# Shaping a minibinder against glutaredoxin

Our target is a glutaredoxin from Pancrustacea, one of a family of small redox proteins. The site we are looking at is mostly helical, with a short loop at one edge, and it mixes nonpolar surface with polar and charged side chains.

Here is the target sequence: MVNNNKVVVFMKGVPEQPRCGFSNAVVQILRMHGVQYEAHDVLSDESLRQGIKDFSNWPTIPQVFINGEFVGGCDIMLQMHQSGDLIEELEKVGIKSALLLAKEKEDAEKKS

And here is our starting binder, 64 residues long: SEAERNAEFENKALVIFVRGFEEEDHPGAIRMLERERSRLKREVPEGNEEAVAFFDNFIRMLAQ

Backbone model:
Amino acid sequence: MVNNNKVVVFMKGVPEQPRCGFSNAVVQILRMHGVQYEAHDVLSDESLRQGIKDFSNWPTIPQVFINGEFVGGCDIMLQMHQSGDLIEELEKVGIKSALLLAKEKEDAEKKS
Amino acid sequence: SEAERNAEFENKALVIFVRGFEEEDHPGAIRMLERERSRLKREVPEGNEEAVAFFDNFIRMLAQ
Repeated sequence: MVNNNKVVVFMKGVPEQPRCGFSNAVVQILRMHGVQYEAHDVLSDESLRQGIKDFSNWPTIPQVFINGEFVGGCDIMLQMHQSGDLIEELEKVGIKSALLLAKEKEDAEKKS
Repeated sequence: SEAERNAEFENKALVIFVRGFEEEDHPGAIRMLERERSRLKREVPEGNEEAVAFFDNFIRMLAQ
């Protein structure tokens, strides 16, 4: 099984032009963490839109997958972001959040 | 730190935006975003450009 992207997002619109506030929120959360992700605009591909609903058994967009597992939509991503759990989930799959790296850099500079 | 302060403001903007969008109170959310953007500019006078852009983009989307 080949998985070339650890984070995959199904959204309304594209990251540069989200078409829904909930999709926008997910994009901004991932941007704040500096996460590389694959984005799919379900509004431009009806086959994809129907396929992802069947795969996840979840009727709403956005949908976020990490390492092939469905994590949730906007509400879950926001909750994990606010709690710090998202940083930990990303580390579990080998992704260092930009927020964590910024904190580590500042701590190192204080010691020097 | 500057990075931590910017991140704190960006997090506030995100929360205000999502709640305003969910509750369909766009004018209230815009007012809160404008107030916090002003605080950001006062508290982080240098290096705030990306965080200010976060606020501006959220305000623009709510105003649509």

The binder meets the target with two helices. From helix 1, its L14 and V18 rest on the target's A25, I29, C74 and L78, while its F17 and F21 cover the area around target G21. From helix 3, its F54, F58 and M61 line a stretch from target C20 to M32.

All the structures and binding effects here are computed predictions, so experiments might tell a different story. Each variant carries one or more swaps in the binder, and we compare it with the incumbent, the best design so far.

## E22F

For the E22F variant, the predicted affinity declines. Binder E22 lies against target F22, close to the like charge of target D75. Phenylalanine removes that repulsion and offers a ring, but the variant has no reliable bound structure, so contacts cannot explain the loss.

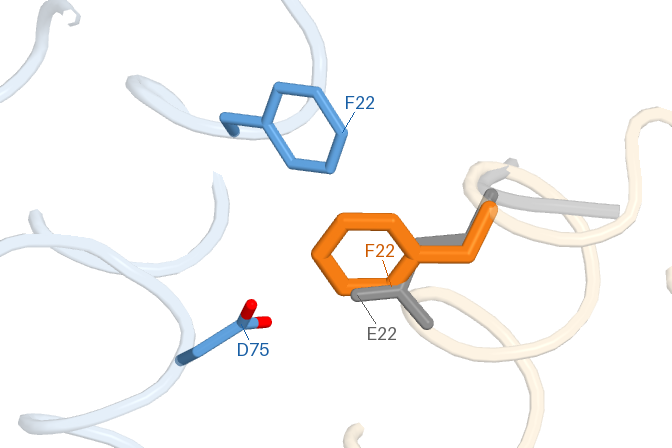
E22F beside target F22 and D75, with the old side chain gray, the new one orange and target residues blue. Each close-up shows one of several predicted models, with close polar atoms joined by dashes; a bond that most other predictions lack is treated as absent in the text.

## V18R

V18R leaves us with a weaker predicted binder. Valine sits against target C74 and L78, and where arginine would settle is uncertain. Presumably this nonpolar patch is a poor home for a long, charged side chain.

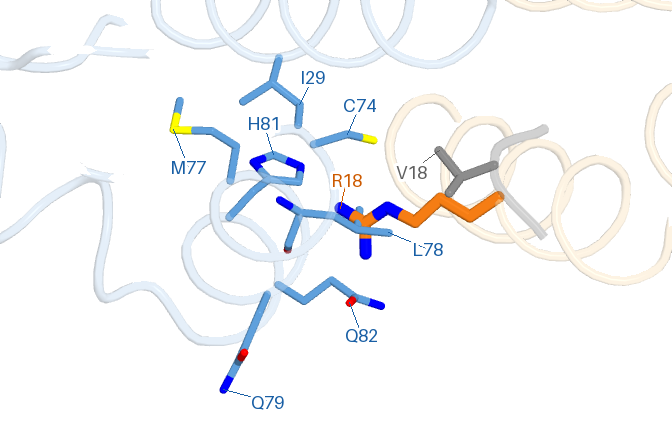
V18R, overlaid on the incumbent's pose, near target C74 and L78.

## E10W

The binder bearing E10W is predicted to underperform the incumbent. The glutamate leans on target M32, whereas the tryptophan cannot be placed with confidence. Its large ring may simply not fit here.

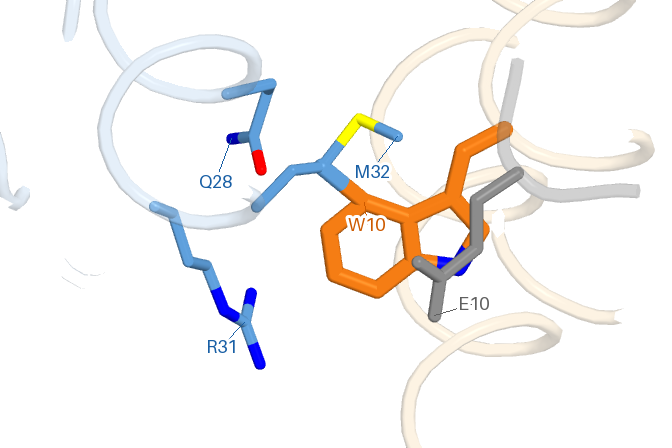
E10W with target Q28, R31 and M32.

## M61L

What M61L produces is weaker predicted binding. Methionine lies across target C20, G21 and N24. We have no trustworthy placement for leucine, but its shorter, branched shape may follow that surface less well.

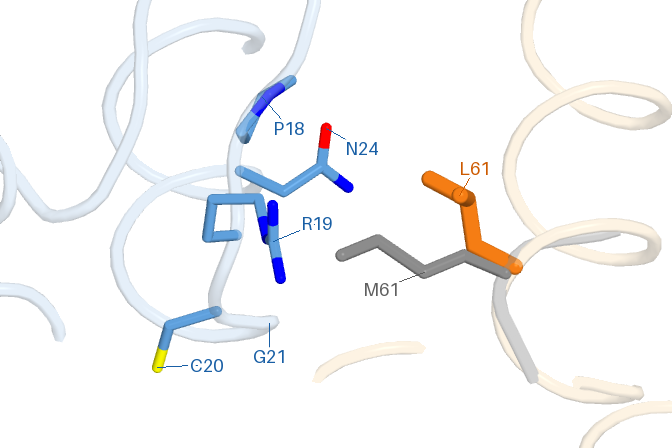
M61L, overlaid on the incumbent's pose, near target C20, G21 and N24.

## E10M, V15L and F54H

With E10M, V15L and F54H together, the computed affinity falls. In the incumbent, E10 touches target M32, V15 grazes target Q82, and F54 rests on target Q28, R31 and M32. The new arrangement is uncertain, and we cannot blame any one swap.

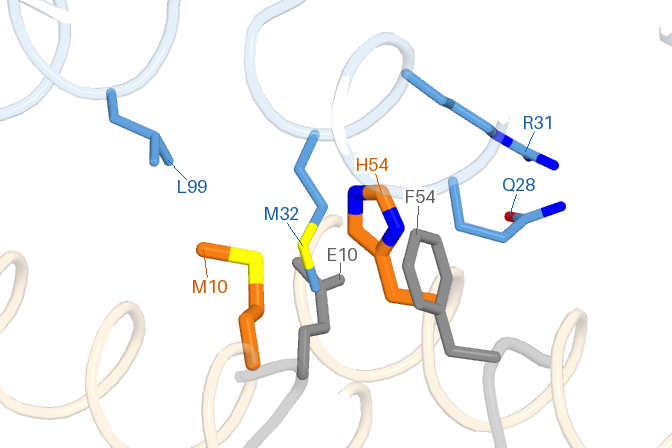
F54H and E10M with target Q28, R31, M32 and L99.

## N11L

N11L makes for a weaker binder in the prediction. Asparagine forms a hydrogen bond with target H81. Leucine's position is unresolved, but its side chain cannot make that bond, which plausibly contributes.

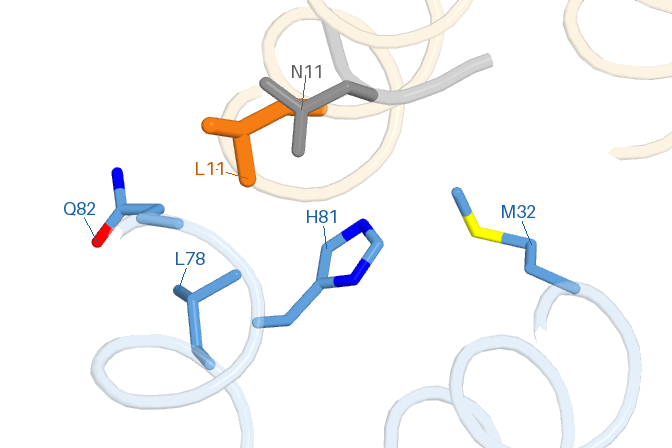
N11L with target L78, H81 and Q82.

## N11Y

The binder carrying N11Y is expected to bind less well than the incumbent. Tyrosine can form hydrogen bonds, yet no dependable contact emerges to replace the one with target H81. Perhaps the ring carries its hydroxyl too far out.

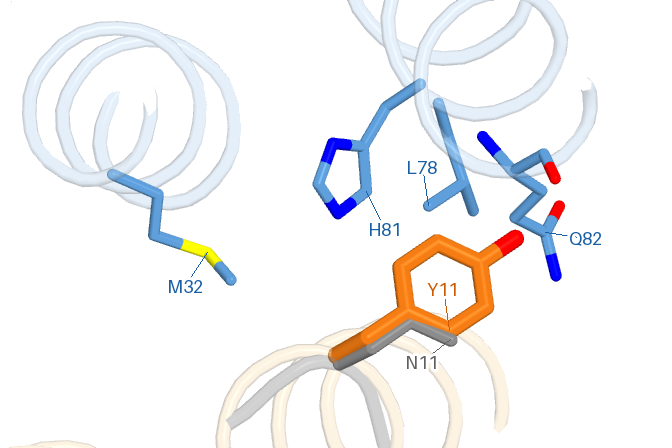
N11Y, overlaid on the incumbent's pose, near target H81 and Q82.

## N11H

What we get from N11H is weaker modelled binding. Histidine is polar and smaller than tyrosine, but it too finds no clear place beside target H81. We might infer that this position needs compactness as well as hydrogen bonding.

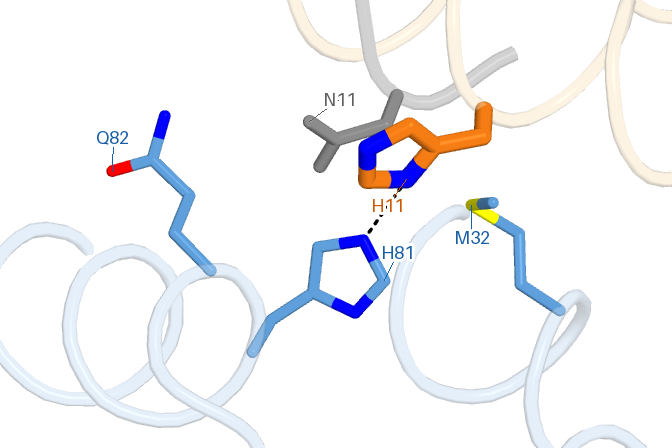
N11H with target M32, H81 and Q82.

## E4L, L14F and F21Y

For the variant combining E4L, L14F and F21Y, predicted affinity drops. Beforehand, binder E4 forms a salt bridge with target K103, L14 nestles among target A25, I29 and L78, and F21 covers target G21 and F22. Afterwards the docking is uncertain. Crowding at position 14 is one possibility, though these swaps are not separated.

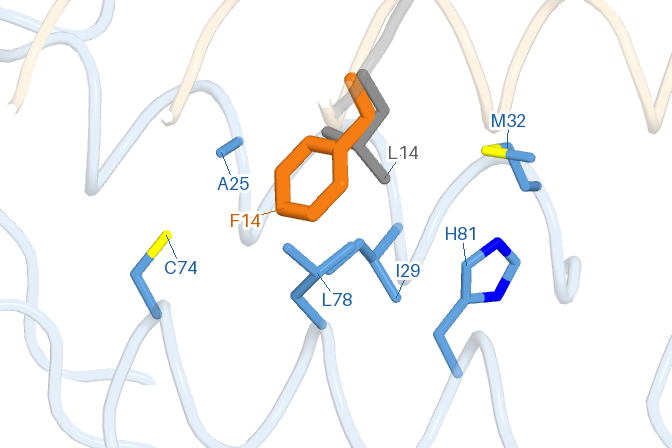
L14F among target A25, I29 and L78.

## F21R, F54Y and M61Y

F21R, F54Y and M61Y leave the binder with a weaker predicted hold. All three add polar groups to nonpolar side chains, which lie on target F22, M32 and C20 respectively, among other residues. Burying those groups may be costly, but we have no reliable structure to check.

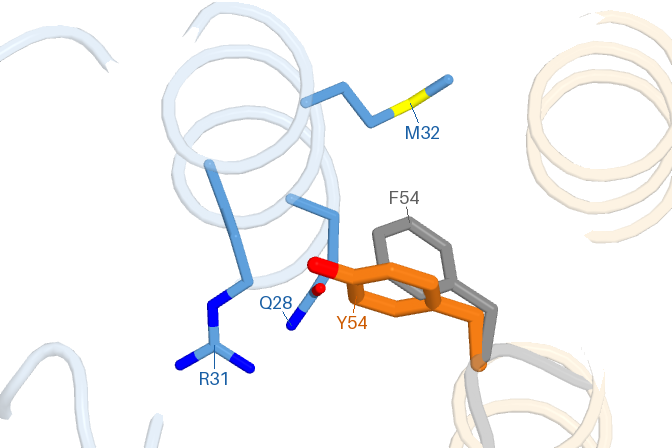
F54Y, overlaid on the incumbent's pose, near target Q28, R31 and M32.

## F54M

The binder bearing F54M outperforms the incumbent by a wide predicted margin. Phenylalanine presses on target Q28, R31 and M32. Methionine keeps Q28 and M32 but releases R31, and that arginine now forms a salt bridge with binder E10.

A likely reading is that the slimmer, flexible chain preserves the nonpolar packing while giving the arginine room to find a partner. Notice that the new contact appears on a different binder helix from the swap. We carry F54M forward.

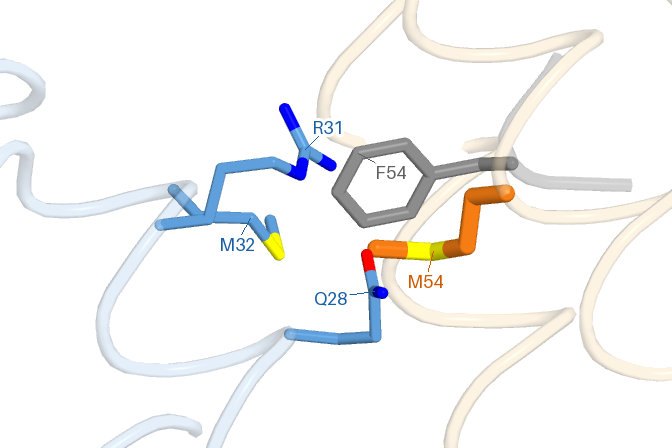
F54M with target Q28, R31 and M32.

## M61W

What M61W produces is weaker computed binding. In our new incumbent, M61 touches target P18, C20 and N24. Tryptophan keeps these and adds R19 and G21, so the contacts alone do not explain the result. Touching more of the target need not mean fitting it better.

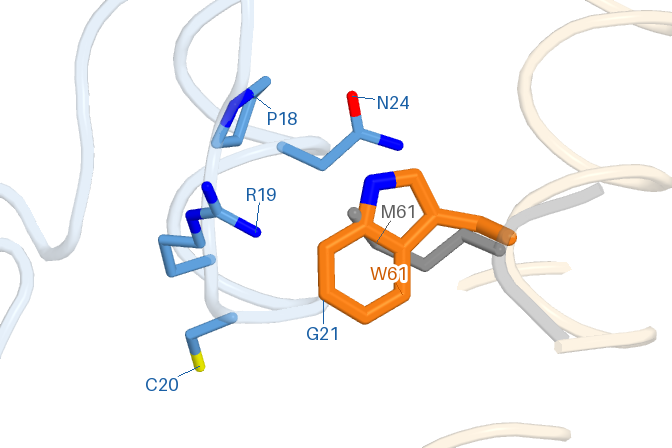
M61W with target P18, R19, C20, G21 and N24.

## F17L, M54F and N57W

For F17L, M54F and N57W together, predicted affinity declines sharply. In the incumbent, F17 covers target G21, N24 and A25, M54 rests on target Q28 and M32, and N57 hydrogen-bonds to target N24. The variant has no convincing bound arrangement. Undoing the helpful swap at 54 probably matters, though shrinking residue 17 or replacing the amide at 57 could also hurt.

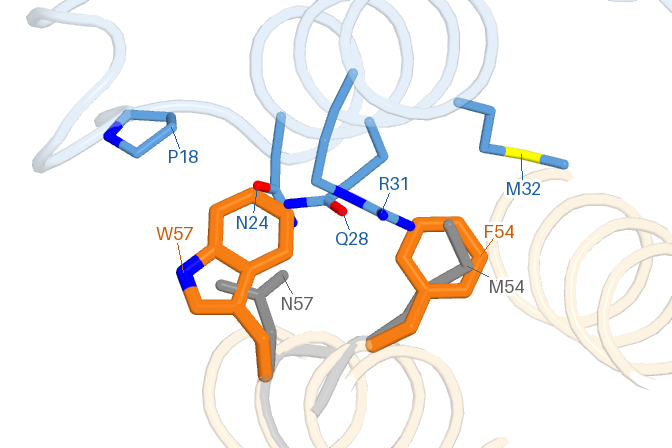
M54F and N57W, overlaid on the incumbent's pose, near target N24, Q28, R31 and M32.

## L14H

L14H leaves a far weaker binder in the prediction. Leucine sits against target I29 and L78, and histidine cannot be placed reliably. Those hydrocarbon side chains offer a polar ring no hydrogen bonds, which probably accounts for the penalty.

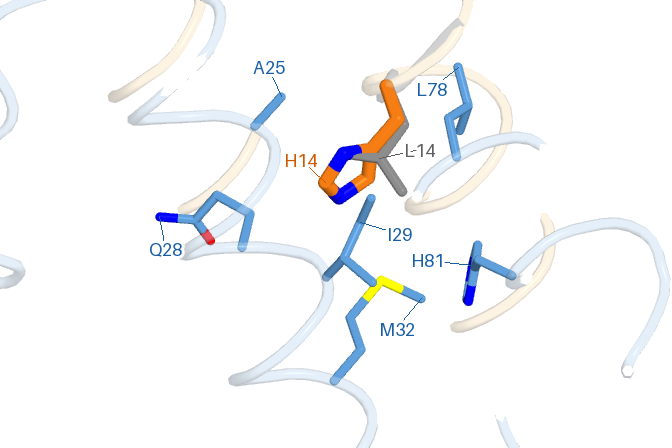
L14H, overlaid on the incumbent's pose, near target A25, I29 and L78.

## N11T

The binder carrying N11T is predicted to outperform the incumbent. Threonine retains the hydrogen bond to target H81 and also packs against that residue, as suits a small side chain with both a hydroxyl and a methyl group.

This fits our inference from leucine, tyrosine and histidine that the position favors something compact and polar, although those variants predate F54M. N11T joins F54M in the incumbent.

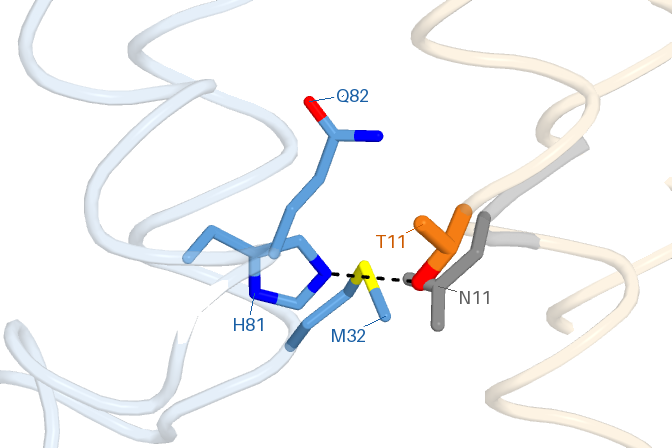
N11T with target M32, H81 and Q82.

## M54N

What M54N brings is much weaker modelled binding. Where methionine lies against target Q28 and M32, asparagine only brushes Q28 and R31. Binder F17 also loses its contact with target A25. The amide seems too short and polar to fill methionine's place.

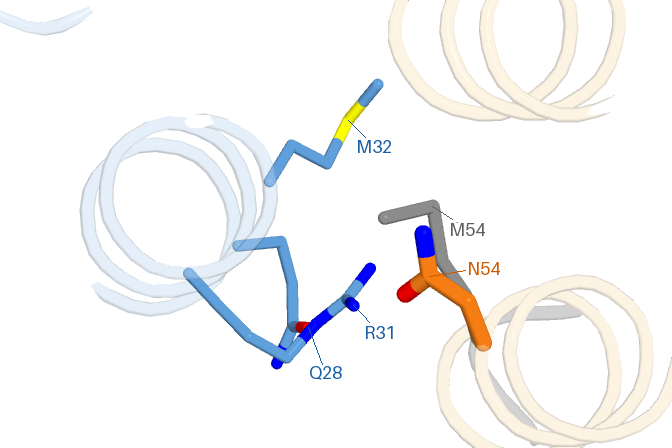
M54N with target Q28, R31 and M32.

## M54D

For the M54D variant, the computed affinity falls steeply. Aspartate gains a salt bridge with target R31 but gives up the packing on Q28 and M32. Further along the helix, binder N57 loses its hydrogen bond to target N24, and binder M61 loses target C20. The new charge pair apparently cannot pay for all of that.

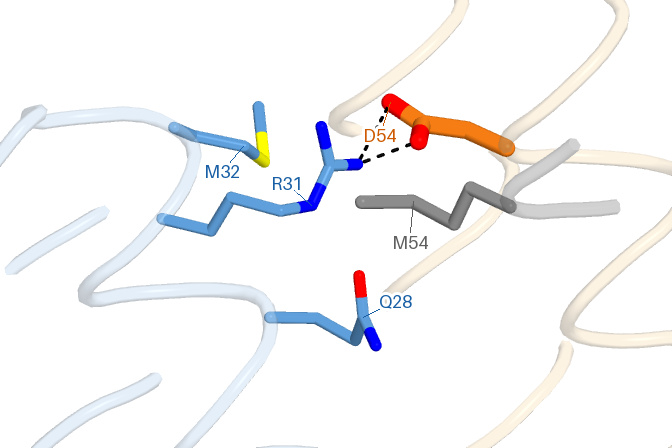
M54D with target Q28, R31 and M32.

## E4L, F21L and M61F

E4L, F21L and M61F give us a stronger predicted binder. At position 4, leucine gives up the salt bridge to target K103, removes a like charge near target E106, and lies against A102, K103 and E106. Binder L21 still covers target G21 and F22, and binder F61 keeps methionine's contacts with target C20, G21 and N24. Meanwhile, binder F17 loses target N24.

The gain could reflect less repulsion or a better match in shape, and no variant isolates its source. All three swaps go forward.

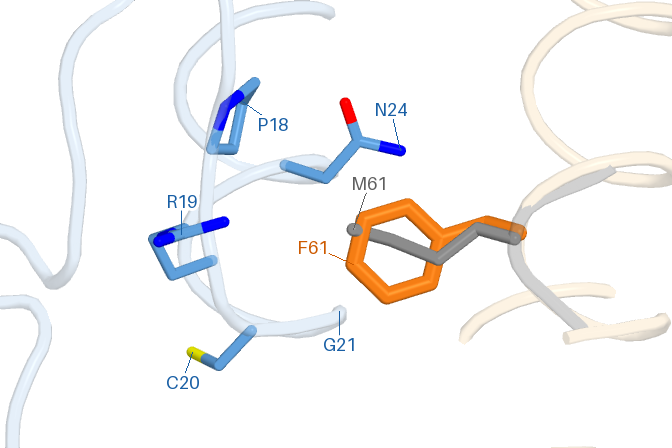
M61F with target C20, G21 and N24.

## L4R

The binder bearing L4R is predicted to perform about like the incumbent. Arginine makes no lasting contact, so the packing on target A102, K103 and E106 disappears. Binder S1 also loses its backbone hydrogen bond to E106, while binder F17 regains target N24.

This hints that the contacts at position 4 matter little, or that the regained contact compensates. The incumbent keeps its leucine.

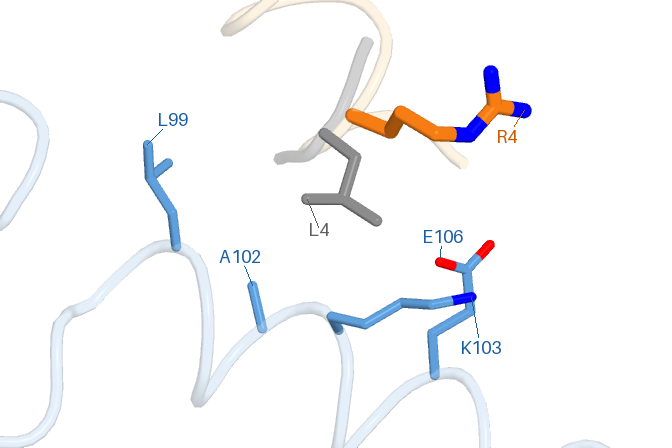
L4R with target A102, K103 and E106.

## What this target wants

Our best design carries E4L, N11T, F21L, F54M and M61F, and it is predicted to bind far better than the start, with a confidently modelled interface.

Here is its sequence: SEALRNAEFETKALVIFVRGLEEEDHPGAIRMLERERSRLKREVPEGNEEAVAMFDNFIRFLAQ

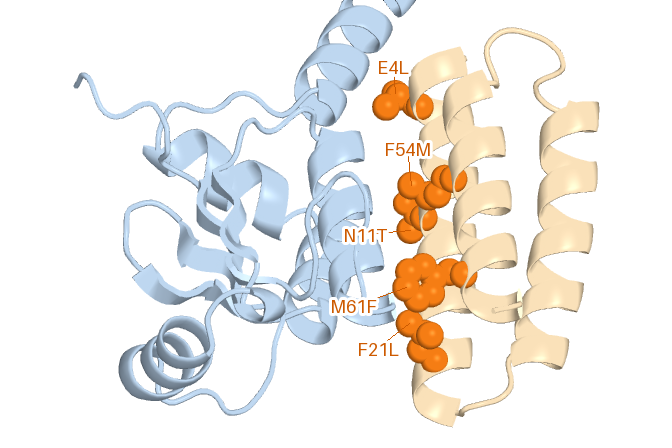
The final complex, with the target pale blue, the binder pale orange and the side chains changed from the start as orange spheres.

Along binder helix 1, the predictions favor nonpolar residues at the center: L14 and V18 against target L78 and its neighbors, and F17 and L21 over target G21. Beside them, they favor a small hydrogen-bonding residue at 11, with threonine the best of those tried against target H81. Glutamate is preferred to the aromatic swaps at 10 and 22, while position 4 appears tolerant.

On helix 3, the clearest preference is for flexible, nonpolar methionine at 54, resting on target Q28 and M32 while target R31 pairs with binder E10 and E50. Binder N57 supplies a hydrogen bond to target N24, and binder F58 leans on target Q28. Position 61 accommodates methionine or phenylalanine, though we see the latter only alongside other swaps, and both leucine and tryptophan fare worse than methionine.

The predictions argue against polar or charged side chains at 14 and 18, bulky ones at 11, and rings or short polar ones at 54. Above all, they favor keeping well-fitted packing over adding bulk or trading that packing for a salt bridge.